The surface this binder covers is a stretch of β-sheet, together with the neighbouring loops and C-terminal helices, on an IS200/IS605 family transposase from Armatimonas sp. The binder is a 64-residue miniprotein with three helices.

Target sequence, possibly one domain of the protein: MPSVHNEVYLHLVWATWDRLPLLSPMRRERAFEEMVRKAGARRCSIVAINGMEDHVHILLHLATTSSIADLVHDLKGASSWLLNQDSEGEFRWQGGYGVFPVAPQALERVTDYIQKQEEHHREHTLNRLLEL

Starting binder: QLLDELTEEELEVFESVFENYFNGRPKLSKKERKEIMAFLKKYYPRVYKYMKKIDKFMFGDDDQ

Folding the sequences together gives this model.
Amino acid sequence: MPSVHNEVYLHLVWATWDRLPLLSPMRRERAFEEMVRKAGARRCSIVAINGMEDHVHILLHLATTSSIADLVHDLKGASSWLLNQDSEGEFRWQGGYGVFPVAPQALERVTDYIQKQEEHHREHTLNRLLEL
Amino acid sequence: QLLDELTEEELEVFESVFENYFNGRPKLSKKERKEIMAFLKKYYPRVYKYMKKIDKFMFGDDDQ
């Protein structure tokens, strides 16, 4: 059943400090769980979340008019605090974030994209497109 | 702007460039990013608009 009253979806993205590979698999699991919890506490819903060792992608359903900047601040702050309690060394997020509205008809495509995050060598398709 | 304003071709280009910015290894150099942005500006200006914001947030601060 679609939720026609809450059609605000956002694709959020941000990175670790200096794009250092600070997000081990264990750190990703812990950070993502904490971010889902914090978003829920603000009446927002994380539809999809994934990332690699140096960045995170979130598809967010914004159910209220909460400040996007305040939400991102909370997600970054809570996860950074949590990760700095482990023995893997200092953790910091890079300042800033990307935010892009997502129309309801694009939700499945963006969800699939986020869920398929994995490391790979530079894409042949991009190289052909750019004639590199 | 909304991603749903892009044509299917533009979305494919956006997703490919976006993937290389975040998941590509080795990470894009400053020269490679300039080449990508110049290409997008010339051939895919609406994609360029979205990717310019990403480039600024993710790479601009540490590029100088």
């Amino acid at each position: 059943m679609p939720s026609v009253h809450n059609e605000v979806y956002l694709h959020l993205v941000w990175a670790t400090w200096d794009r250092l590979p600070l997000l081990s698999p264990m750190r990703r699991e812990r950070a993502f769980e904490e971010m889902v919890r914090k978003a829920g506490a603000r009446r927002c819903s994380i539809v999809a979340i994934n990332g690699m060792e140096d960045h995170v992608h979130i598809l967010l359903h914004l159910a209220t008019t909460s400040s996007i900047a305040d939400l991102v601040h909370d997600l970054k702050g809570a996860s950074s605090w949590l990760l700095n309690q482990d023995s893997e060394g200092e953790f910091r997020w890079q300042g800033g974030y990307g935010v892009f509205p997502v129309a309801p008809q694009a939700l499945e495509r963006v969800t699939d994209y986020i869920q398929k995050q994995e490391e790979h060598h530079r894409e042949h398709t991009l190289n052909r497109l750019l004639e590199l | 702007q909304l991603l749903d304003e892009l044509t299917e071709e533009e979305l494919e280009v956006f997703e490919s460039v976006f993937e290389n910015y975040f998941n590509g290894r080795p990470k894009l150099s400053k020269k490679e990013r300039k080449e990508i942005m110049a290409f997008l500006k010339k051939y895919y200006p609406r994609v360029y608009k979205y990717m310019k914001k990403i480039d600024k947030f993710m790479f601009g601060d540490d590029d100088q």

All structures and outcomes here are computed predictions, and none comes from an experiment. Each round mutates the baseline, meaning the best binder so far. Mutations are always in the binder, and target residues are identified as such.

Round 1 tries N23H/R25E, in helix 1 and the following loop. The starting binder has no reliable placement on the target, so its residues have no assignable partners. The modelled interface deteriorates. The mutant cannot be placed either, which leaves the cause open.

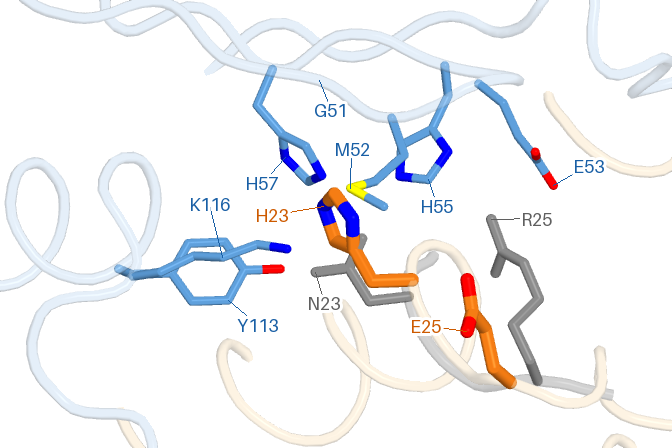
N23H/R25E, with old side chains in gray, new ones in orange, and target residues including M52, E53 and H55 in blue. Dashes in these pictures mark polar contacts in a single prediction; only those that persist from model to model count as bonds in the text.

Round 2, G24Q/K27D, replaces a flexible glycine and reverses a charge in that loop. The pair is predicted to destabilize the complex, with no dependable contacts to show why.

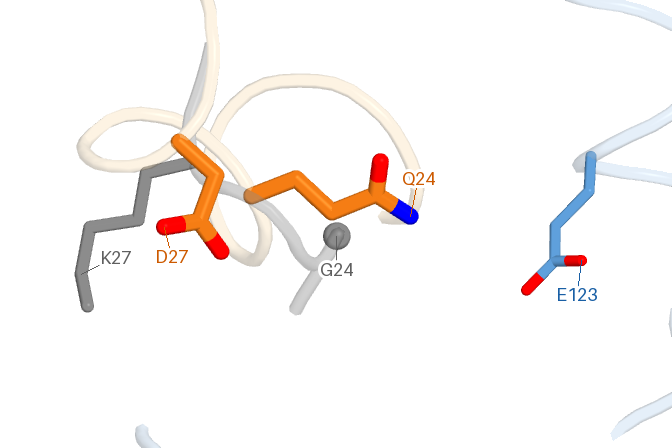
G24Q/K27D near target E123, with the old binder laid onto the new pose.

In round 3, F57Y/F59M changes two phenylalanines in helix 3. The modelled interface is essentially unchanged and the docking remains uncertain, so the baseline stays.

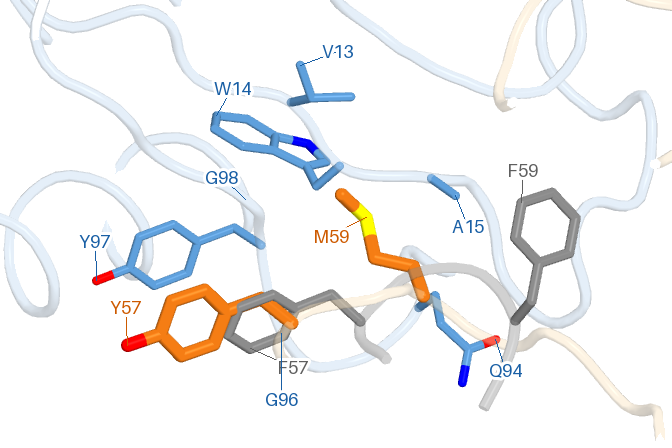
F57Y/F59M with target W14, G96 and Y97.

Round 4 puts E8S/S16R/F22A/N23D into helix 1, shifting charges and removing an aromatic ring. The modelled interface deteriorates, and no single mutation can be blamed.

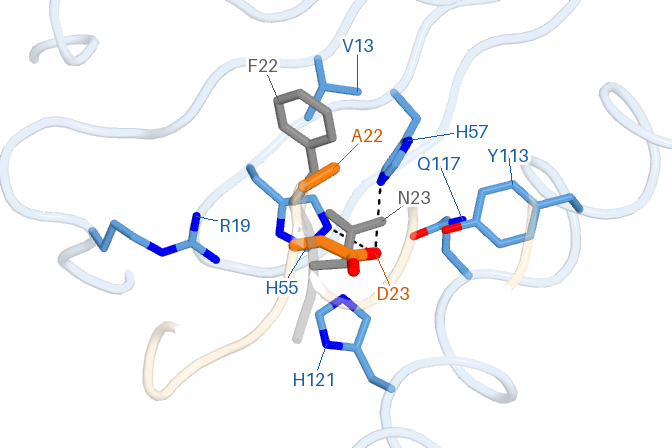
F22A/N23D near target V13, H55 and H57, with the old binder overlaid on the new pose.

Round 5 combines an N-terminal change with a polar substitution in helix 2, Q1V/I36Q. This is predicted to destabilize the complex, again without a pose to interpret.

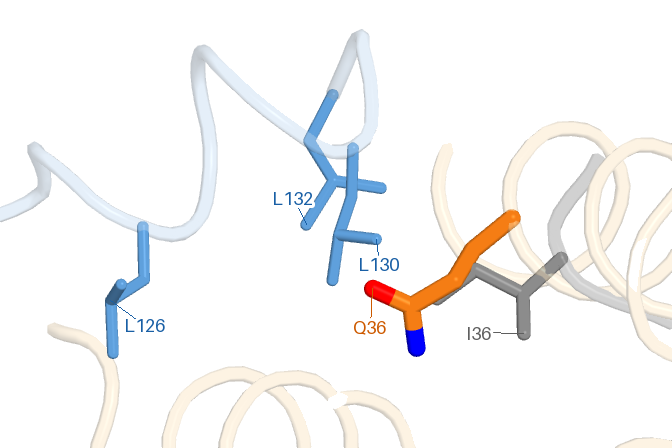
I36Q beside target L126, L130 and L132.

With F22E/K53R, round 6 puts an acid in helix 1 and exchanges basic residues in helix 3. The modelled interface deteriorates for reasons the uncertain placement cannot reveal, and the starting sequence remains the baseline.

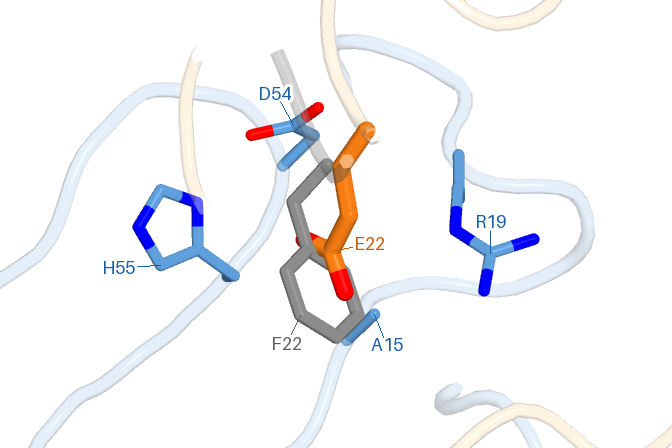
F22E near target R19, D54 and H55, with the old binder superimposed on the new pose.

Round 7 tests L3M/E8M/K53Q/F57M, spread over the N-terminal loop and helices 1 and 3, at positions with no defined partners. The modelled interface improves, and this becomes the baseline. The binder now has a credible pose, with M3 against target V99 and P101, M8 against target A106 and R109, and M57 against target W14, G96 and Y97. Binder Q53 hydrogen-bonds to the backbone of target V99. Flexible methionines may adapt well to these surfaces, and an amide suits a strand's exposed backbone, but the four mutations share the credit.

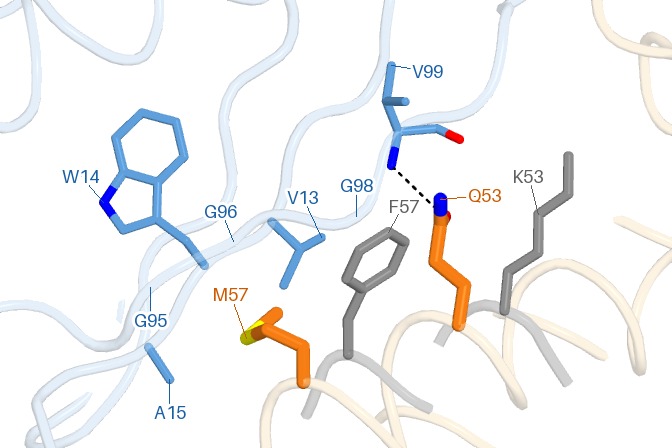
K53Q/F57M with target W14, G96, G98 and V99.

Round 8 is E12P/F18R/Y21H/F59L. In the baseline, E12 rests on target R109 and F18 on target V13, H55 and H57, while F59 contacts target R19 and Y21 grazes it. The set is predicted to destabilize the complex severely, and the defined pose is lost. Plausibly, proline disrupts helix 1 and arginine brings a charge where nonpolar packing is preferred.

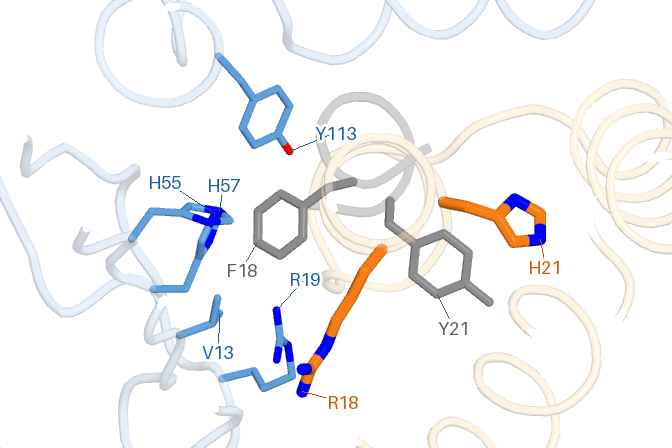
F18R/Y21H among target V13, R19, H55 and H57.

Round 9 introduces F14I/E32W. Binder F14 lies against target F100, and E32 has no consistent partner. The modelled interface holds level, so neither mutation is kept. I14 still touches target F100, W32 reaches target L132, and the binder shifts. Its F18 gains target H11, F100 and Y113 but leaves target H55, and its E5 and L11 lose contacts, so gains and losses may cancel.

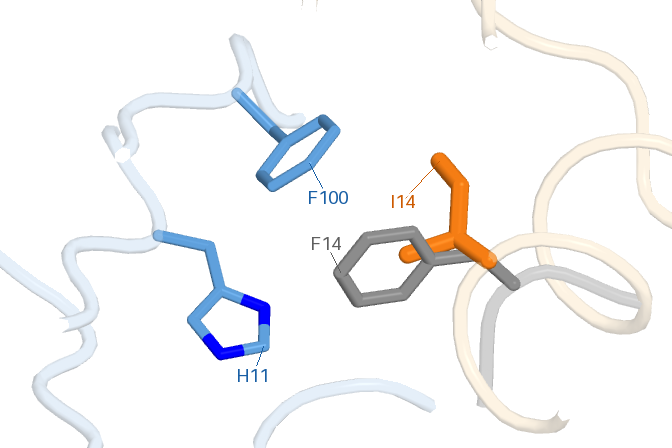
F14I beside target H11 and F100.

Round 10 makes L6W/S16L/N20F/Y43K. Beforehand, L6 touches target F100, S16 target T125, and N20 target R122 and L126, while Y43 brushes target L132. The modelled interface deteriorates, leaving no trustworthy pose. Tryptophan might crowd position 6, but there are no new contacts to test that idea.

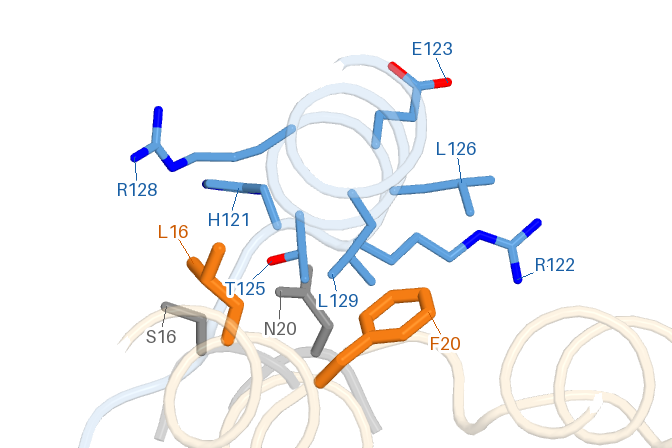
S16L/N20F with target R122, T125, L126 and L129.

Round 11, E5D/R25E, shortens an acid lying on target P101 and A103 and replaces an arginine salt-bridged to target E53. These changes are predicted to destabilize the complex, and the placement becomes uncertain. Repulsion between binder E25 and target E53 is a reasonable guess that also fits round 1, although R25E is accompanied by another mutation both times.

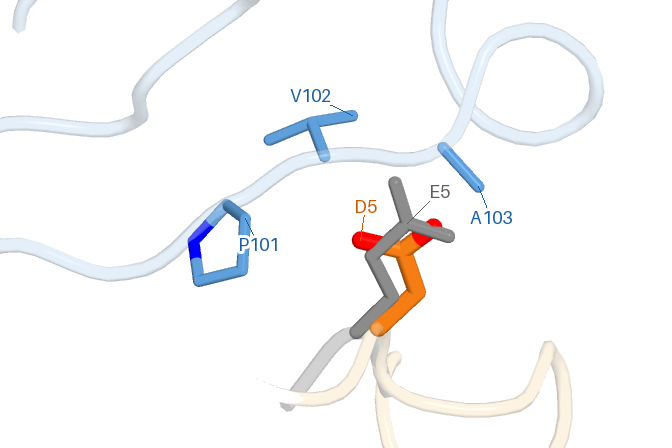
E5D next to target P101, V102 and A103.

In round 12 the mutations are E12W/E15K/N20D/M57W. E12 touches target R109, while E15 forms a salt bridge with that arginine and leans on target Y113. N20 meets target R122 and L126, and M57 covers target W14, G96 and Y97. The modelled interface deteriorates sharply, with no reliable pose remaining. Likely causes include a lysine facing target R109 and too bulky a ring at binder position 57.

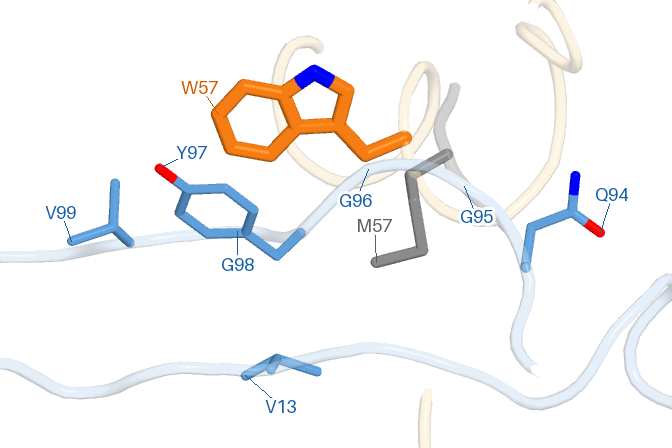
M57W with target V13 and the stretch from Q94 to V99.

Round 13 applies F18M/N20F to helix 1, where F18 contacts target V13, H55 and H57, and N20 contacts target R122 and L126. The pair is predicted to stabilize the complex and is carried forward. M18 settles against target H11 and Y113, and F20 against target T125 and L126. Binder F22 picks up target V13 and H57, and binder F39 gains target L130, although binder L6, L11 and M58 lose contacts. The slimmer methionine may make room for F22, while F20 offers the target helix more nonpolar surface. N20F is also in the rejected set of round 10, so either its companions mask a benefit there or M18 matters more here.

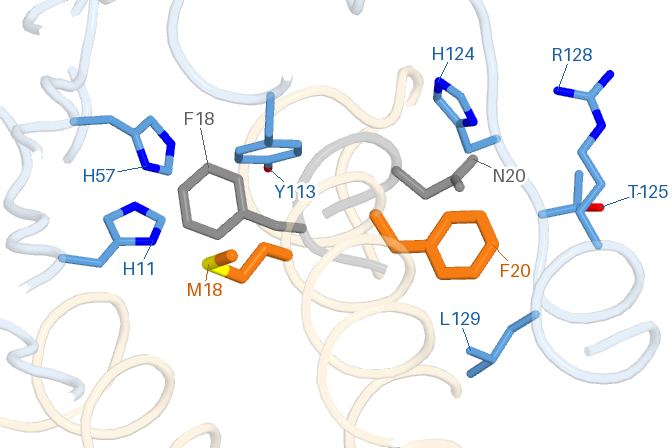
F18M/N20F among target H11, Y113, T125 and L129.

Round 14 examines F22E/Q53K. F22 sits on target V13, H55 and H57, and Q53 bonds to the backbone of target V99. Predicted stability is about the same, and the baseline stands. E22 hydrogen-bonds to both histidines, whereas K53 gives up the backbone bond and only skims target Y97. Binder L6 and L11 regain target F100 as M18 loses its partners. The new polar bonds and rearranged packing may offset what is lost.

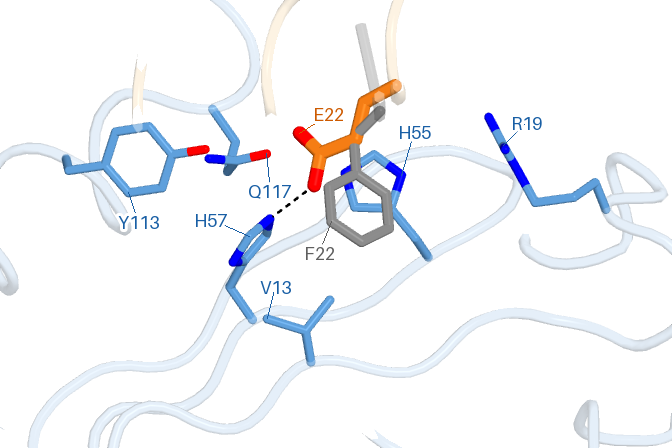
F22E facing target V13, H55 and H57.

Round 15 brings E19N/K27H. E19 touches and hydrogen-bonds to target H120, and K27, in the loop, makes only glancing contact with target D54. The modelled interface improves greatly, and both mutations join the baseline. N19 keeps the interactions with target H120, while H27 hydrogen-bonds to target R19 and D54 and rests against that arginine. In addition, binder Y21 gains a backbone hydrogen bond with target R19, binder F20 reaches target H120, and binder L2 meets target L10. Histidine can both donate and accept hydrogen bonds, which probably suits this site of mixed charge, though its effect cannot be separated from that of N19.

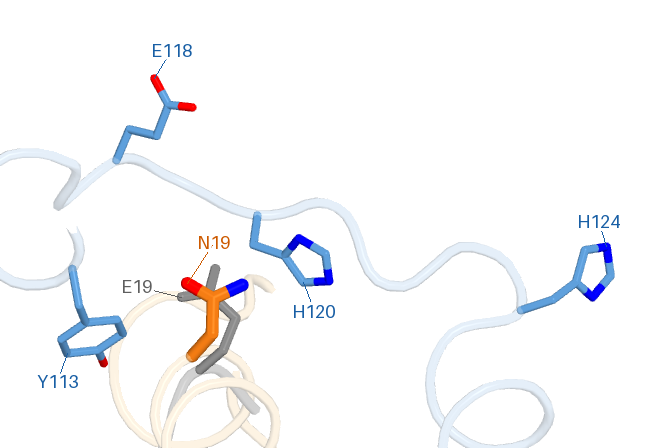
E19N with target Y113, E118, H120 and H124.

Round 16, Y50F/Q53I, removes polar groups from helix 3. Both original residues touch target F100, and Q53 also contacts target G98 and bonds to the target V99 backbone. The mutations are predicted to destabilize the complex. Both replacements still reach target F100, but the isoleucine side chain cannot hydrogen-bond, and binder N23 also loses its backbone bond with target H120. Those losses may explain the result; in round 14, other gains could have covered for the missing glutamine.

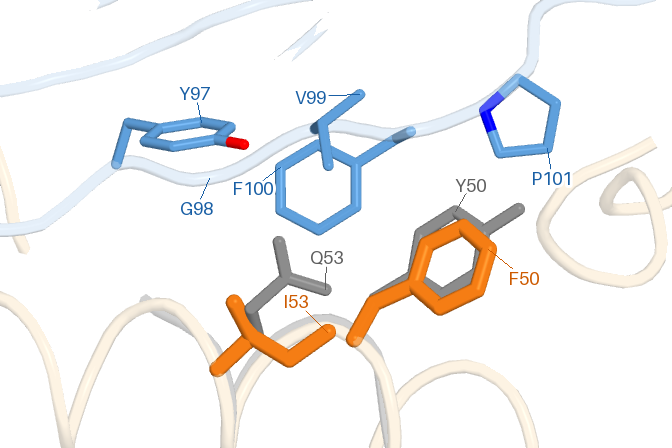
Y50F/Q53I along target G98, V99 and F100.

Round 17 tries L2K/F22Y/P26R/E32V. L2 contacts target L10, and F22 target V13, H55 and H57. P26 has a backbone hydrogen bond with target R122, while E32 forms a salt bridge with that arginine and touches target L126. The modelled interface deteriorates markedly. The binder shifts, K2 and V32 have no stable partners, Y22 retains only target H55, and binder M18 leaves target H11 and Y113. A new salt bridge from R26 to target E53 apparently cannot make up for the lost packing and the lost bonds to target R122.

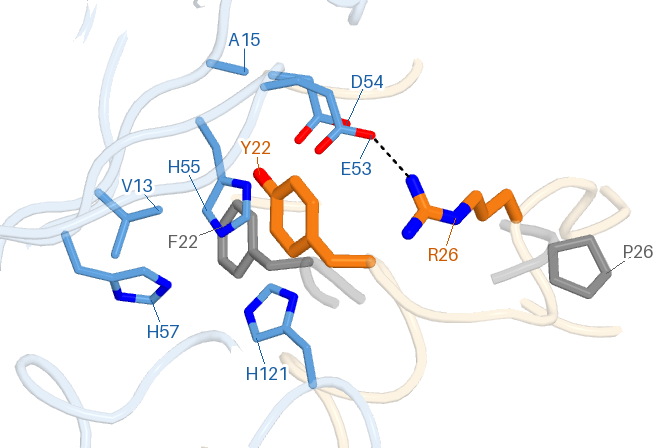
F22Y/P26R near target V13, E53, H55 and H57.

The best design overall is the one from round 15, carrying L3M/E8M/F18M/E19N/N20F/K27H/K53Q/F57M. Its modelled interface is greatly improved over the start and is predicted with confidence.

Final binder: QLMDELTMEELEVFESVMNFYFNGRPHLSKKERKEIMAFLKKYYPRVYKYMKQIDKMMFGDDDQ

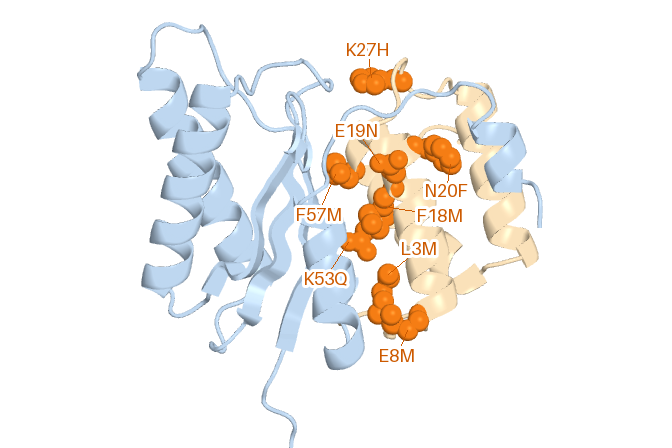
The whole final complex, with the target in pale blue, the binder in pale orange and side chains that differ from the start as orange spheres.

Against this target, the predictions favor a nonpolar face on binder helix 1: methionine at 18 for target H11 and Y113, phenylalanine at 20 for target H120, T125 and L129, and phenylalanine at 22 for target V13, H55 and H57. Alongside other mutations, position 22 tolerates glutamate in the docked binder, and position 14 takes isoleucine in place of phenylalanine against target F100. On helix 3, they favor glutamine at 53 for the target V99 backbone and a flexible methionine at 57 beside target W14.

The favored polar contacts run from helix 1 through the loop into helix 2. Binder E15 pairs with target R109, R25 with target E53 and D54, and E32 with target R122. Binder N19 and N23 hydrogen-bond with target H120, and H27 links target R19 and D54. Because the mutations come in groups, the warnings are inferences, but the predictions disfavor reversing the charge at binder 15 or 25, proline within helix 1, arginine at 18, tryptophan at 57, and a side chain at 53 that is purely nonpolar.